# Designing a minibinder for a CinA family protein

How does a small protein grip an exposed strand edge flanked by helices? The strand offers backbone hydrogen bonds, while the helices mix greasy leucines and valine with charged side chains. This is the problem posed by our target, a CinA family protein from Agrococcus. All structures and outcomes here are computed by a model, and none has been tested experimentally.

The target, possibly one domain of the protein: MPDFDEDLQERIARRVQEDGLSVGVAESLTGGLLTDALATSEGSGEWLRGGIVAYGTEVKRSLLAVDGPVISRECATQMADAARRLLGADVGLGITGVGGPDRQEGQPVGTVLIACATPDGSIAEEHAFDGDAPEIVDASVEHGMRVLLRALDGAQEVRHG

The 84-residue starting binder: MREKLKESVETYKKSPDYLVRAIIIYSPELGELFLEGEFKDPDSERPTRVINNVKVGEEELKEIVEWLKKLFPGIKIKVKIIEE

Co-folded model of the target and the binder:
């Protein structure tokens, strides 16, 4: 049965609370909105360690240990790892992409890379979203939460195995 | 919790030339502290922000402020106390 009555934030909050996990976010194009979306859950102060809003490439390299193109799966993964390290979180969620108006690093507007790192491993996804900048950001926030939820489900399977 | 924050803030030393400000928002009612480190670099007009959320008491708040001043003596530290 589909769970259309429950939003993503409540599903995530239930899963992290059940497993006793903390979460941190590193985001660029979404400007803090992904962290804010997670923070709307009642009780999020117990598991949400905070967020990183990263704009400058030099700080991404020095603080977040990003060492290649910023529009890439590798950058999203490095950002997720940095969220774990800089925020002291069990789970890190990293997101980078092209919000426009121009291409970046040869990648079209709407290219978004999302990664989630857990103690048991990491996942990374590439998305191509349509629309204007606000629409791309909204889609990025939604899919960031979906990637997080998928990673939490995978971590549960590993923990029991 | 204070140990994880210390480990997190030690990482700021990897970008010491870019760290320009720390903002602390503290709720005594909830015992929650948000520490925002702001980093300015030459290829962006908007700062990179690292926001840690930790549970701490008022004694720990004072310790955190003094510790930040010792680690980064040139940064501006702004502290806001909120009622809710």
């Amino acid at each position: 049965m589909p769970d259309f009555d429950e939003d993503l934030q409540e599903r995530i909050a239930r899963r992290v609370q059940e497993d006793g996990l903390s979460v941190g976010v590193a985001e660029s194009l979404t400007g803090g909105l992904l962290t804010d979306a997670l923070a709307t859950s009642e009780g999020s102060g117990e598991w949400l360690r905070g967020g990183i809003v990263a704009y400058g490439t030099e700080v991404k390299r020095s603080l977040l240990a990003v060492d290649g193109p910023v529009i890439s799966r590798e950058c999203a993964t490095q950002m997720a790892d940095a969220a774990r390290r800089l925020l002291g979180a069990d789970v890190g969620l990293g997101i980078t992409g092209v919000g426009g108006p121009d291409r970046q690093e040869g990648q079209p507007v709407g290219t978004v890379l999302i990664a989630c790192a857990t103690p048991d491993g990491s996942i990374a996804e590439e998305h191509a979203f349509d629309g204007d900048a606000p629409e791309i950001v909204d889609a990025s926030v939604e899919h960031g939460m979906r990637v997080l939820l998928r990673a939490l489900d995978g971590a549960q399977e590993v923990r029991h195995g | 919790m204070r140990e994880k924050l210390k480990e997190s803030v030690e990482t700021y030393k990897k970008s010491p030339d870019y760290l320009v400000r720390a903002i602390i928002i503290y709720s005594p009612e909830l015992g929650e502290l948000f520490l925002e480190g702001e980093f300015k670099d030459p290829d962006s007009e908007r700062p990179t922000r690292v926001i840690n959320n930790v549970k701490v008491g008022e004694e720990e708040l004072k310790e955190i402020v003094e510790w930040l001043k010792k680690l980064f003596p040139g940064i501006k530290i702004k502290v806001k106390i909120i009622e809710e």

The binder's third strand pairs with the target's backbone at Arg49, Gly51 and Val53. Its first helix rests on target Leu86, while its Phe39 and nearby loops cover target Tyr55 through Leu63. Each step mutates the parent, the best design so far.

1. What happens with D41R and I51T together? The binder's loop residue Asp41 lies against target Gly56, Glu58 and Val59, hydrogen bonding to the backbone of the latter two, and its Ile51 pairs with target Gly51. The variant ranks far lower, and the parent stays. The model cannot place it reliably. Arginine may be unable to replace aspartate as an acceptor of backbone hydrogen bonds while adding bulk, but the threonine could also be responsible.

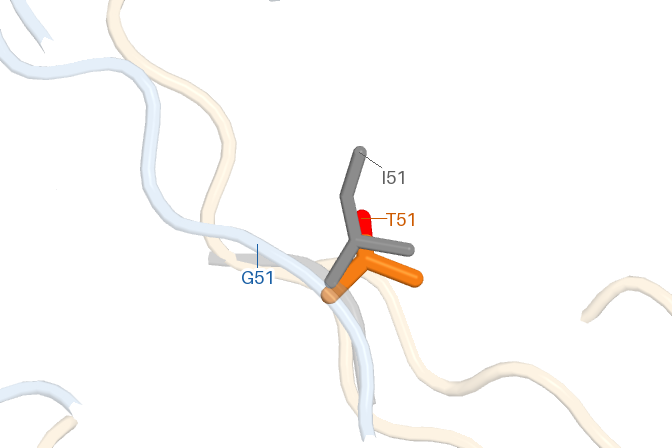
I51T near target Gly51, with the variant laid onto the parent's pose; in close-ups the old side chain is gray, the new one orange and target residues blue. Dashes in these pictures mark polar contacts in a single prediction; the text counts only contacts that most of the models share.

2. How does the binder respond to S15A and D41G? Its loop residue Ser15 hydrogen bonds to target Ser62 and the backbone of Leu63, while Asp41 holds the contacts just described. Computed binding goes up, and this becomes the parent. Ala15 nestles against target Ser62 and Leu63, Gly41 only grazes Val59, and binder Asp43 now leans on Glu58. Aspartate is evidently dispensable here. Removing its charge near Glu58 may help, as may a nonpolar methyl beside Leu63, but neither mutation is tested alone.

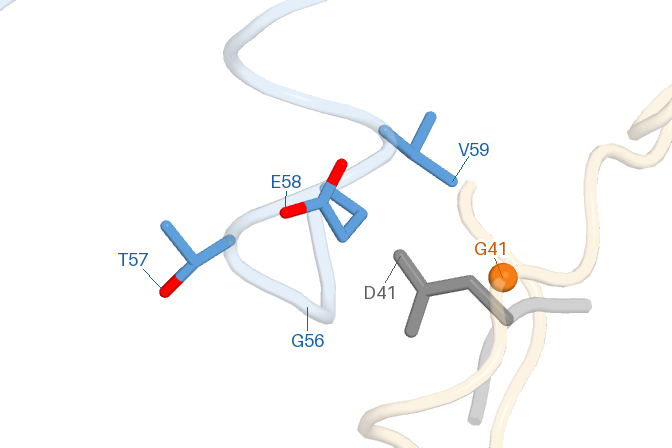
D41G beside target Gly56, Thr57, Glu58 and Val59.

3. What does R46L do? Arg46, in a binder loop, lies against target Tyr55 and hydrogen bonds to it. Leucine is predicted to be tolerated, ranking about level, so the parent is kept. It still touches Tyr55 without the hydrogen bond, which suggests that bond contributes little.

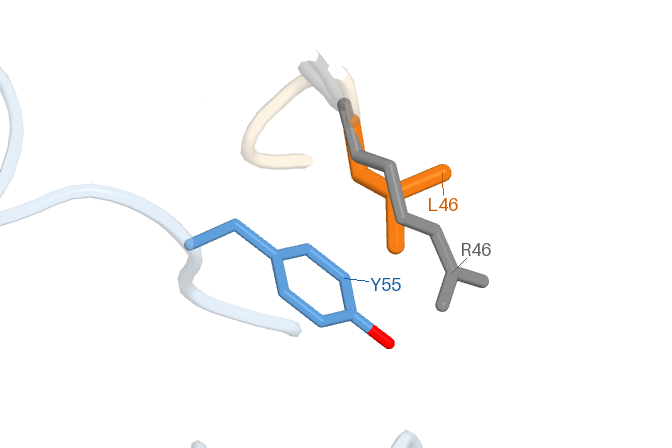
R46L next to target Tyr55.

4. How do K40R and P42Y fare in the same loop? Binder Lys40 only brushes target Val59, and Pro42 sits against Glu58. The pair is predicted to be severely damaging and is dropped. No dependable bound structure emerges. Replacing a rigid proline with a large aromatic residue may reshape the loop, though the arginine cannot be cleared of blame.

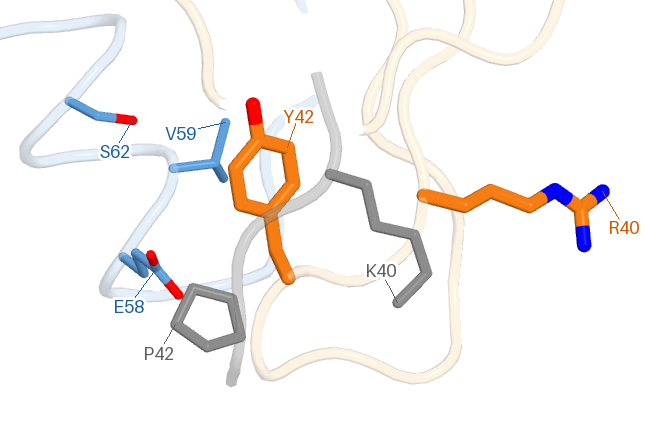
P42Y and K40R with target Glu58, Val59 and Ser62.

5. What about K4Y in the first helix? Binder Lys4 sits near target Arg49, putting two positive charges close together. The calculation strongly disfavors tyrosine, so lysine stays. Tyr4 reaches target Leu87 and Gly88, but contacts shift elsewhere. Binder Ala15 leaves Ser62 and Leu63, Tyr18 leaves Glu58, and Pro16 moves onto Glu58 and Val59. Binder Glu32 also comes near the like-charged target Glu46. The ring seems to gain its contacts by unseating the binder.

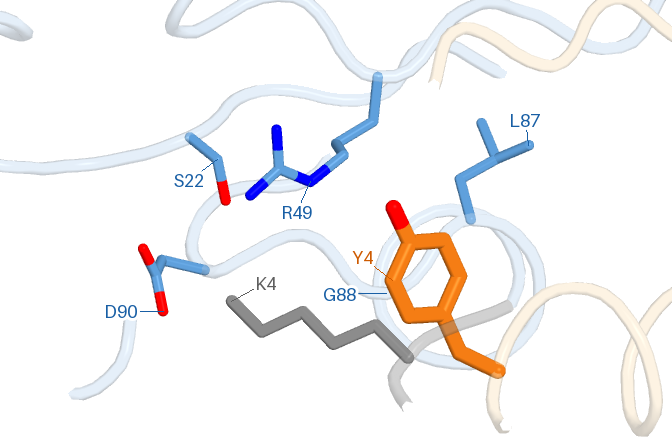
K4Y among target Ser22, Arg49, Leu87, Gly88 and Asp90.

6. What comes of combining M1G and A15V? The binder's Met1 makes glancing contact with target Arg49, and its Ala15 rests on Ser62 and Leu63. Computed binding falls sharply, and the pair is discarded. The binder's position becomes uncertain. Branched valine may crowd a spot that accommodates serine or alanine, although the glycine's effect cannot be separated out.

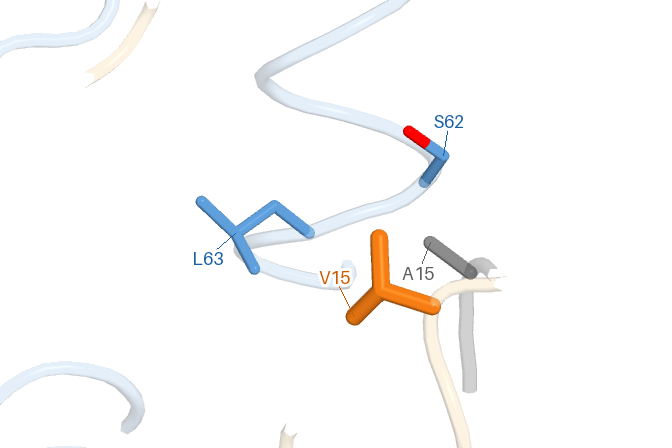
A15V beside target Ser62 and Leu63.

7. Where do K4E and F39T take the design? Binder Lys4 is still near target Arg49, and Phe39, on the second strand, covers target Val59 and Leu63. This variant ranks far below the parent and is set aside. The model finds no convincing arrangement for it. Glutamate might be expected to complement Arg49, so losing phenylalanine's broad hydrophobic face is a tempting explanation. Yet step 5 shows that position 4 can be sensitive too.

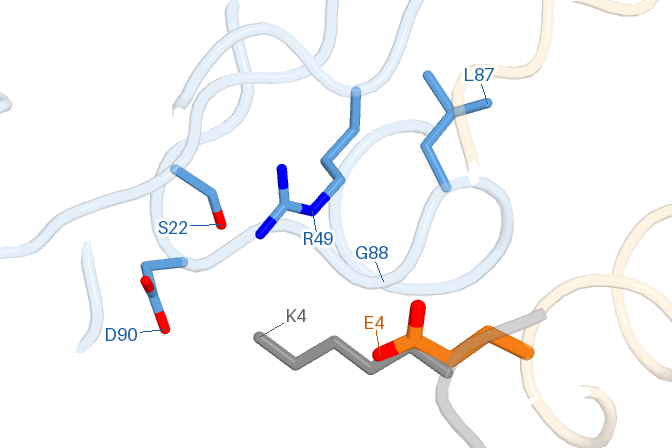
K4E with target Ser22, Arg49, Leu87, Gly88 and Asp90.

8. How does R46K compare? Binder Arg46 again starts with both close contact and a hydrogen bond to target Tyr55. Lysine is predicted to boost binding and joins the parent. Like leucine in step 3, it keeps the contact and gives up the bond. A flexible, charged side chain may suit this loop, but the contacts do not explain why lysine beats the other two.

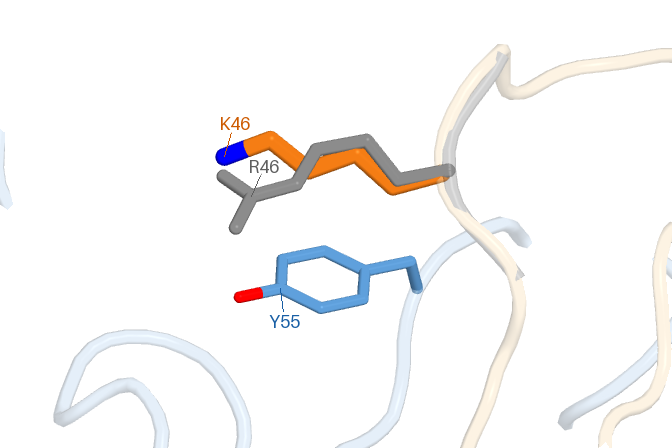
R46K next to target Tyr55.

9. What follows from T11L and E32Q? Thr11, in the binder's first helix, touches target Leu86, while Glu32 on the second strand has no lasting contact. Together they are predicted to be advantageous, and both carry forward. Leu11 spans target Arg85 and Leu86, and Gln32 skims Gly45. Binder Ser8 and Asn52 gain hydrogen bonds to the backbone of Arg85 and Leu86 respectively, and Asn53 settles against target Arg49. Leucine plausibly offers more hydrophobic surface and suits a helix better, while glutamine removes a charge not far from target Glu46. Either or both could matter.

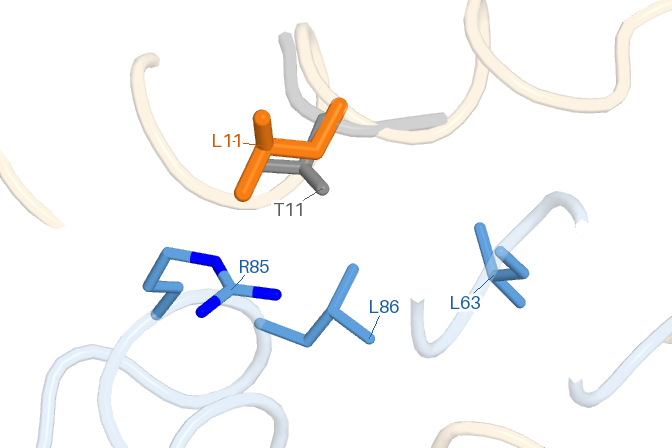
T11L with target Leu63, Arg85 and Leu86.

10. What is the effect of Y12Q? Tyr12, next along the binder's helix, lies on target Leu86. Glutamine is predicted to diminish binding greatly, so tyrosine remains. The model no longer settles on a binding mode. This single mutation suggests that the aromatic ring supports the interface or the helix that presents it.

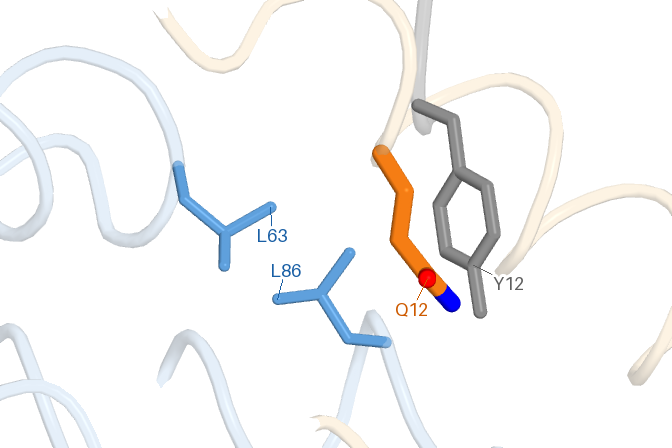
Y12Q near target Leu63 and Leu86.

11. Do N52H and K80E change the picture? Asn52, on the binder's third strand, hydrogen bonds to the backbone of target Leu86 and touches Leu87. Lys80, on the fourth strand, has no consistent target contact. Computed binding is essentially unchanged, and the parent stands. His52 preserves both interactions, probably because it too can donate a hydrogen bond, and Glu80 stays clear of the target. Binder Tyr12 loses its contact with Leu86 at no evident cost, so that contact may not be the whole of its role.

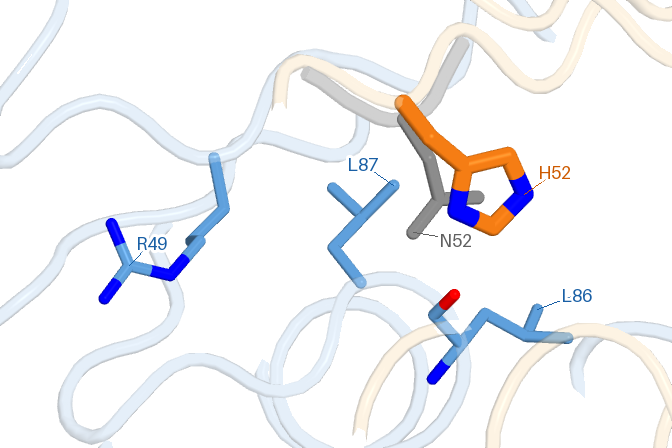
N52H with target Arg49, Leu86 and Leu87.

12. And what of Y12I? In the parent, binder Tyr12 still rests on target Leu86. Isoleucine ranks far lower and is rejected. As with glutamine, no trustworthy complex results. Hydrophobicity alone seems insufficient, so tyrosine's reach or flat shape may be what counts.

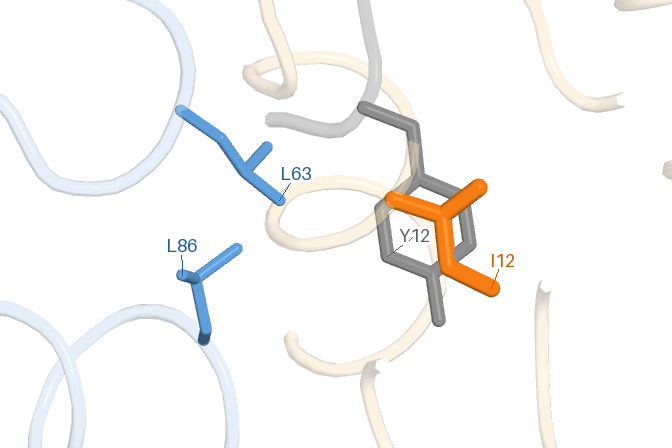
Y12I near target Leu63 and Leu86, with the variant laid onto the parent's pose.

13. What does N52H do alone? Binder Asn52 bonds to the backbone of target Leu86 and lies against Leu87. The calculation has no real preference, and asparagine is retained. Histidine again makes both contacts, which suggests that step 11 was not hiding two opposing effects.

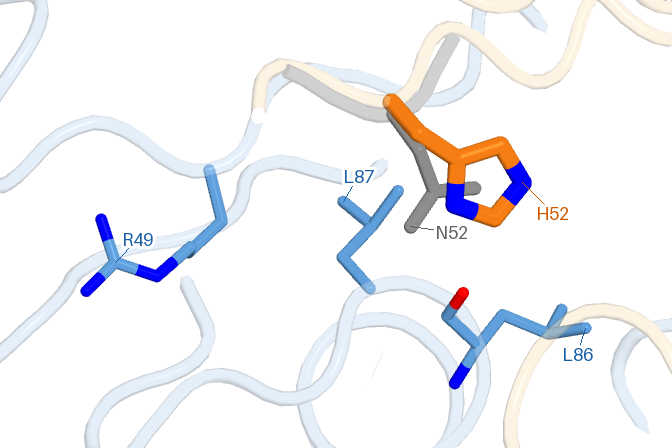
N52H alone, with target Arg49, Leu86 and Leu87.

14. Does I81V matter? Ile81, on the binder's fourth strand, makes no persistent contact with the target. The mutation is predicted to be tolerated but brings no gain, leaving the parent in place. Val81 also stays off the interface, and both residues suit strands, which probably explains the tie.

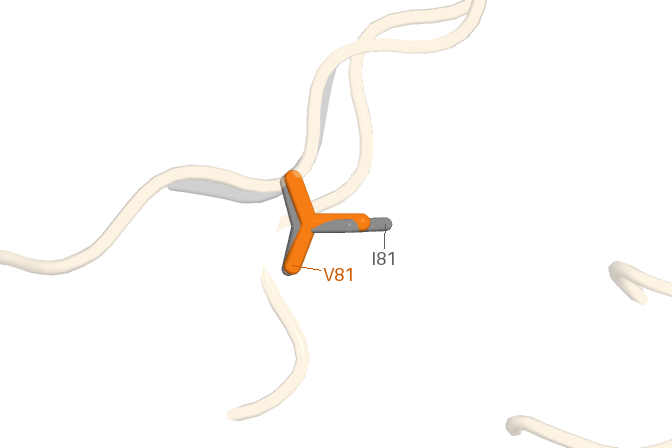
I81V, with no target residue close enough to be drawn.

15. How do K14V and R49H work out? Lys14, in the binder's first helix, just reaches target Ser62. The binder's Arg49 pairs backbones with target Val53 and rests against it. Computed binding goes down, and neither mutation is kept. Val14 now touches target Leu63, and His49 retains both interactions with Val53, so the contacts do not account for the decline. Valine's poor fit to helices is one possibility.

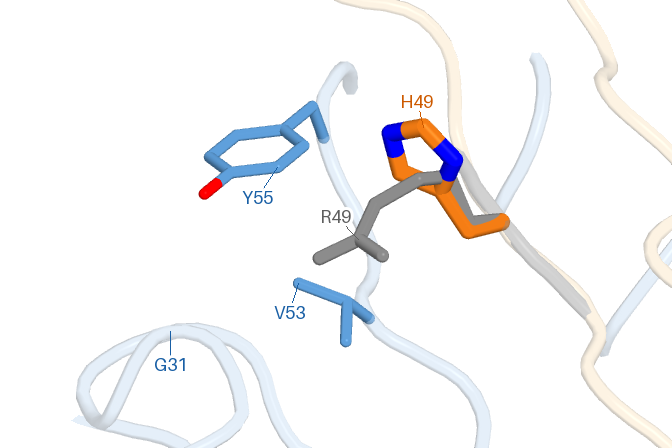
R49H with target Gly31, Val53 and Tyr55.

The best design comes from step 9 and carries T11L, S15A, E32Q, D41G and R46K. It ranks far above the start, with a confidently predicted interface.

Its sequence: MREKLKESVELYKKAPDYLVRAIIIYSPELGQLFLEGEFKGPDSEKPTRVINNVKVGEEELKEIVEWLKKLFPGIKIKVKIIEE

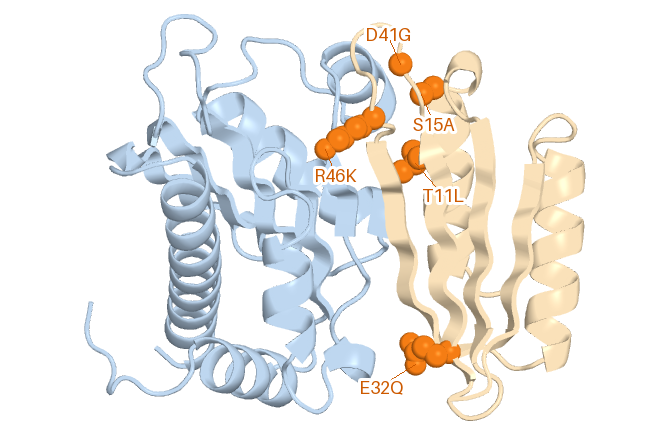
The whole final complex, with the target pale blue, the binder pale orange and side chains that differ from the start as orange spheres.

So what does this target want? The predicted interface centers on binder residues 48 to 53 running along the target's strand edge, with Lys55 forming a salt bridge to target Glu46. Around target Arg85 to Gly88, the predictions favor a helix bearing Ser8 for backbone hydrogen bonds, hydrophobic Leu11 and aromatic Tyr12, joined by asparagine or histidine at strand position 52. Over target Val59 and Leu63, the favored design uses aromatic Tyr18 and Phe39 and a small Ala15. Its loop has Gly41, Pro42 and a backbone-binding Asp43, with lysine preferred at 46 against target Tyr55.

The predictions argue against tyrosine at binder position 4 and glutamine or isoleucine at 12. With less certainty, because these were tested only in pairs, they also discourage bulk at 15, 41 and 42, and shrinking Phe39.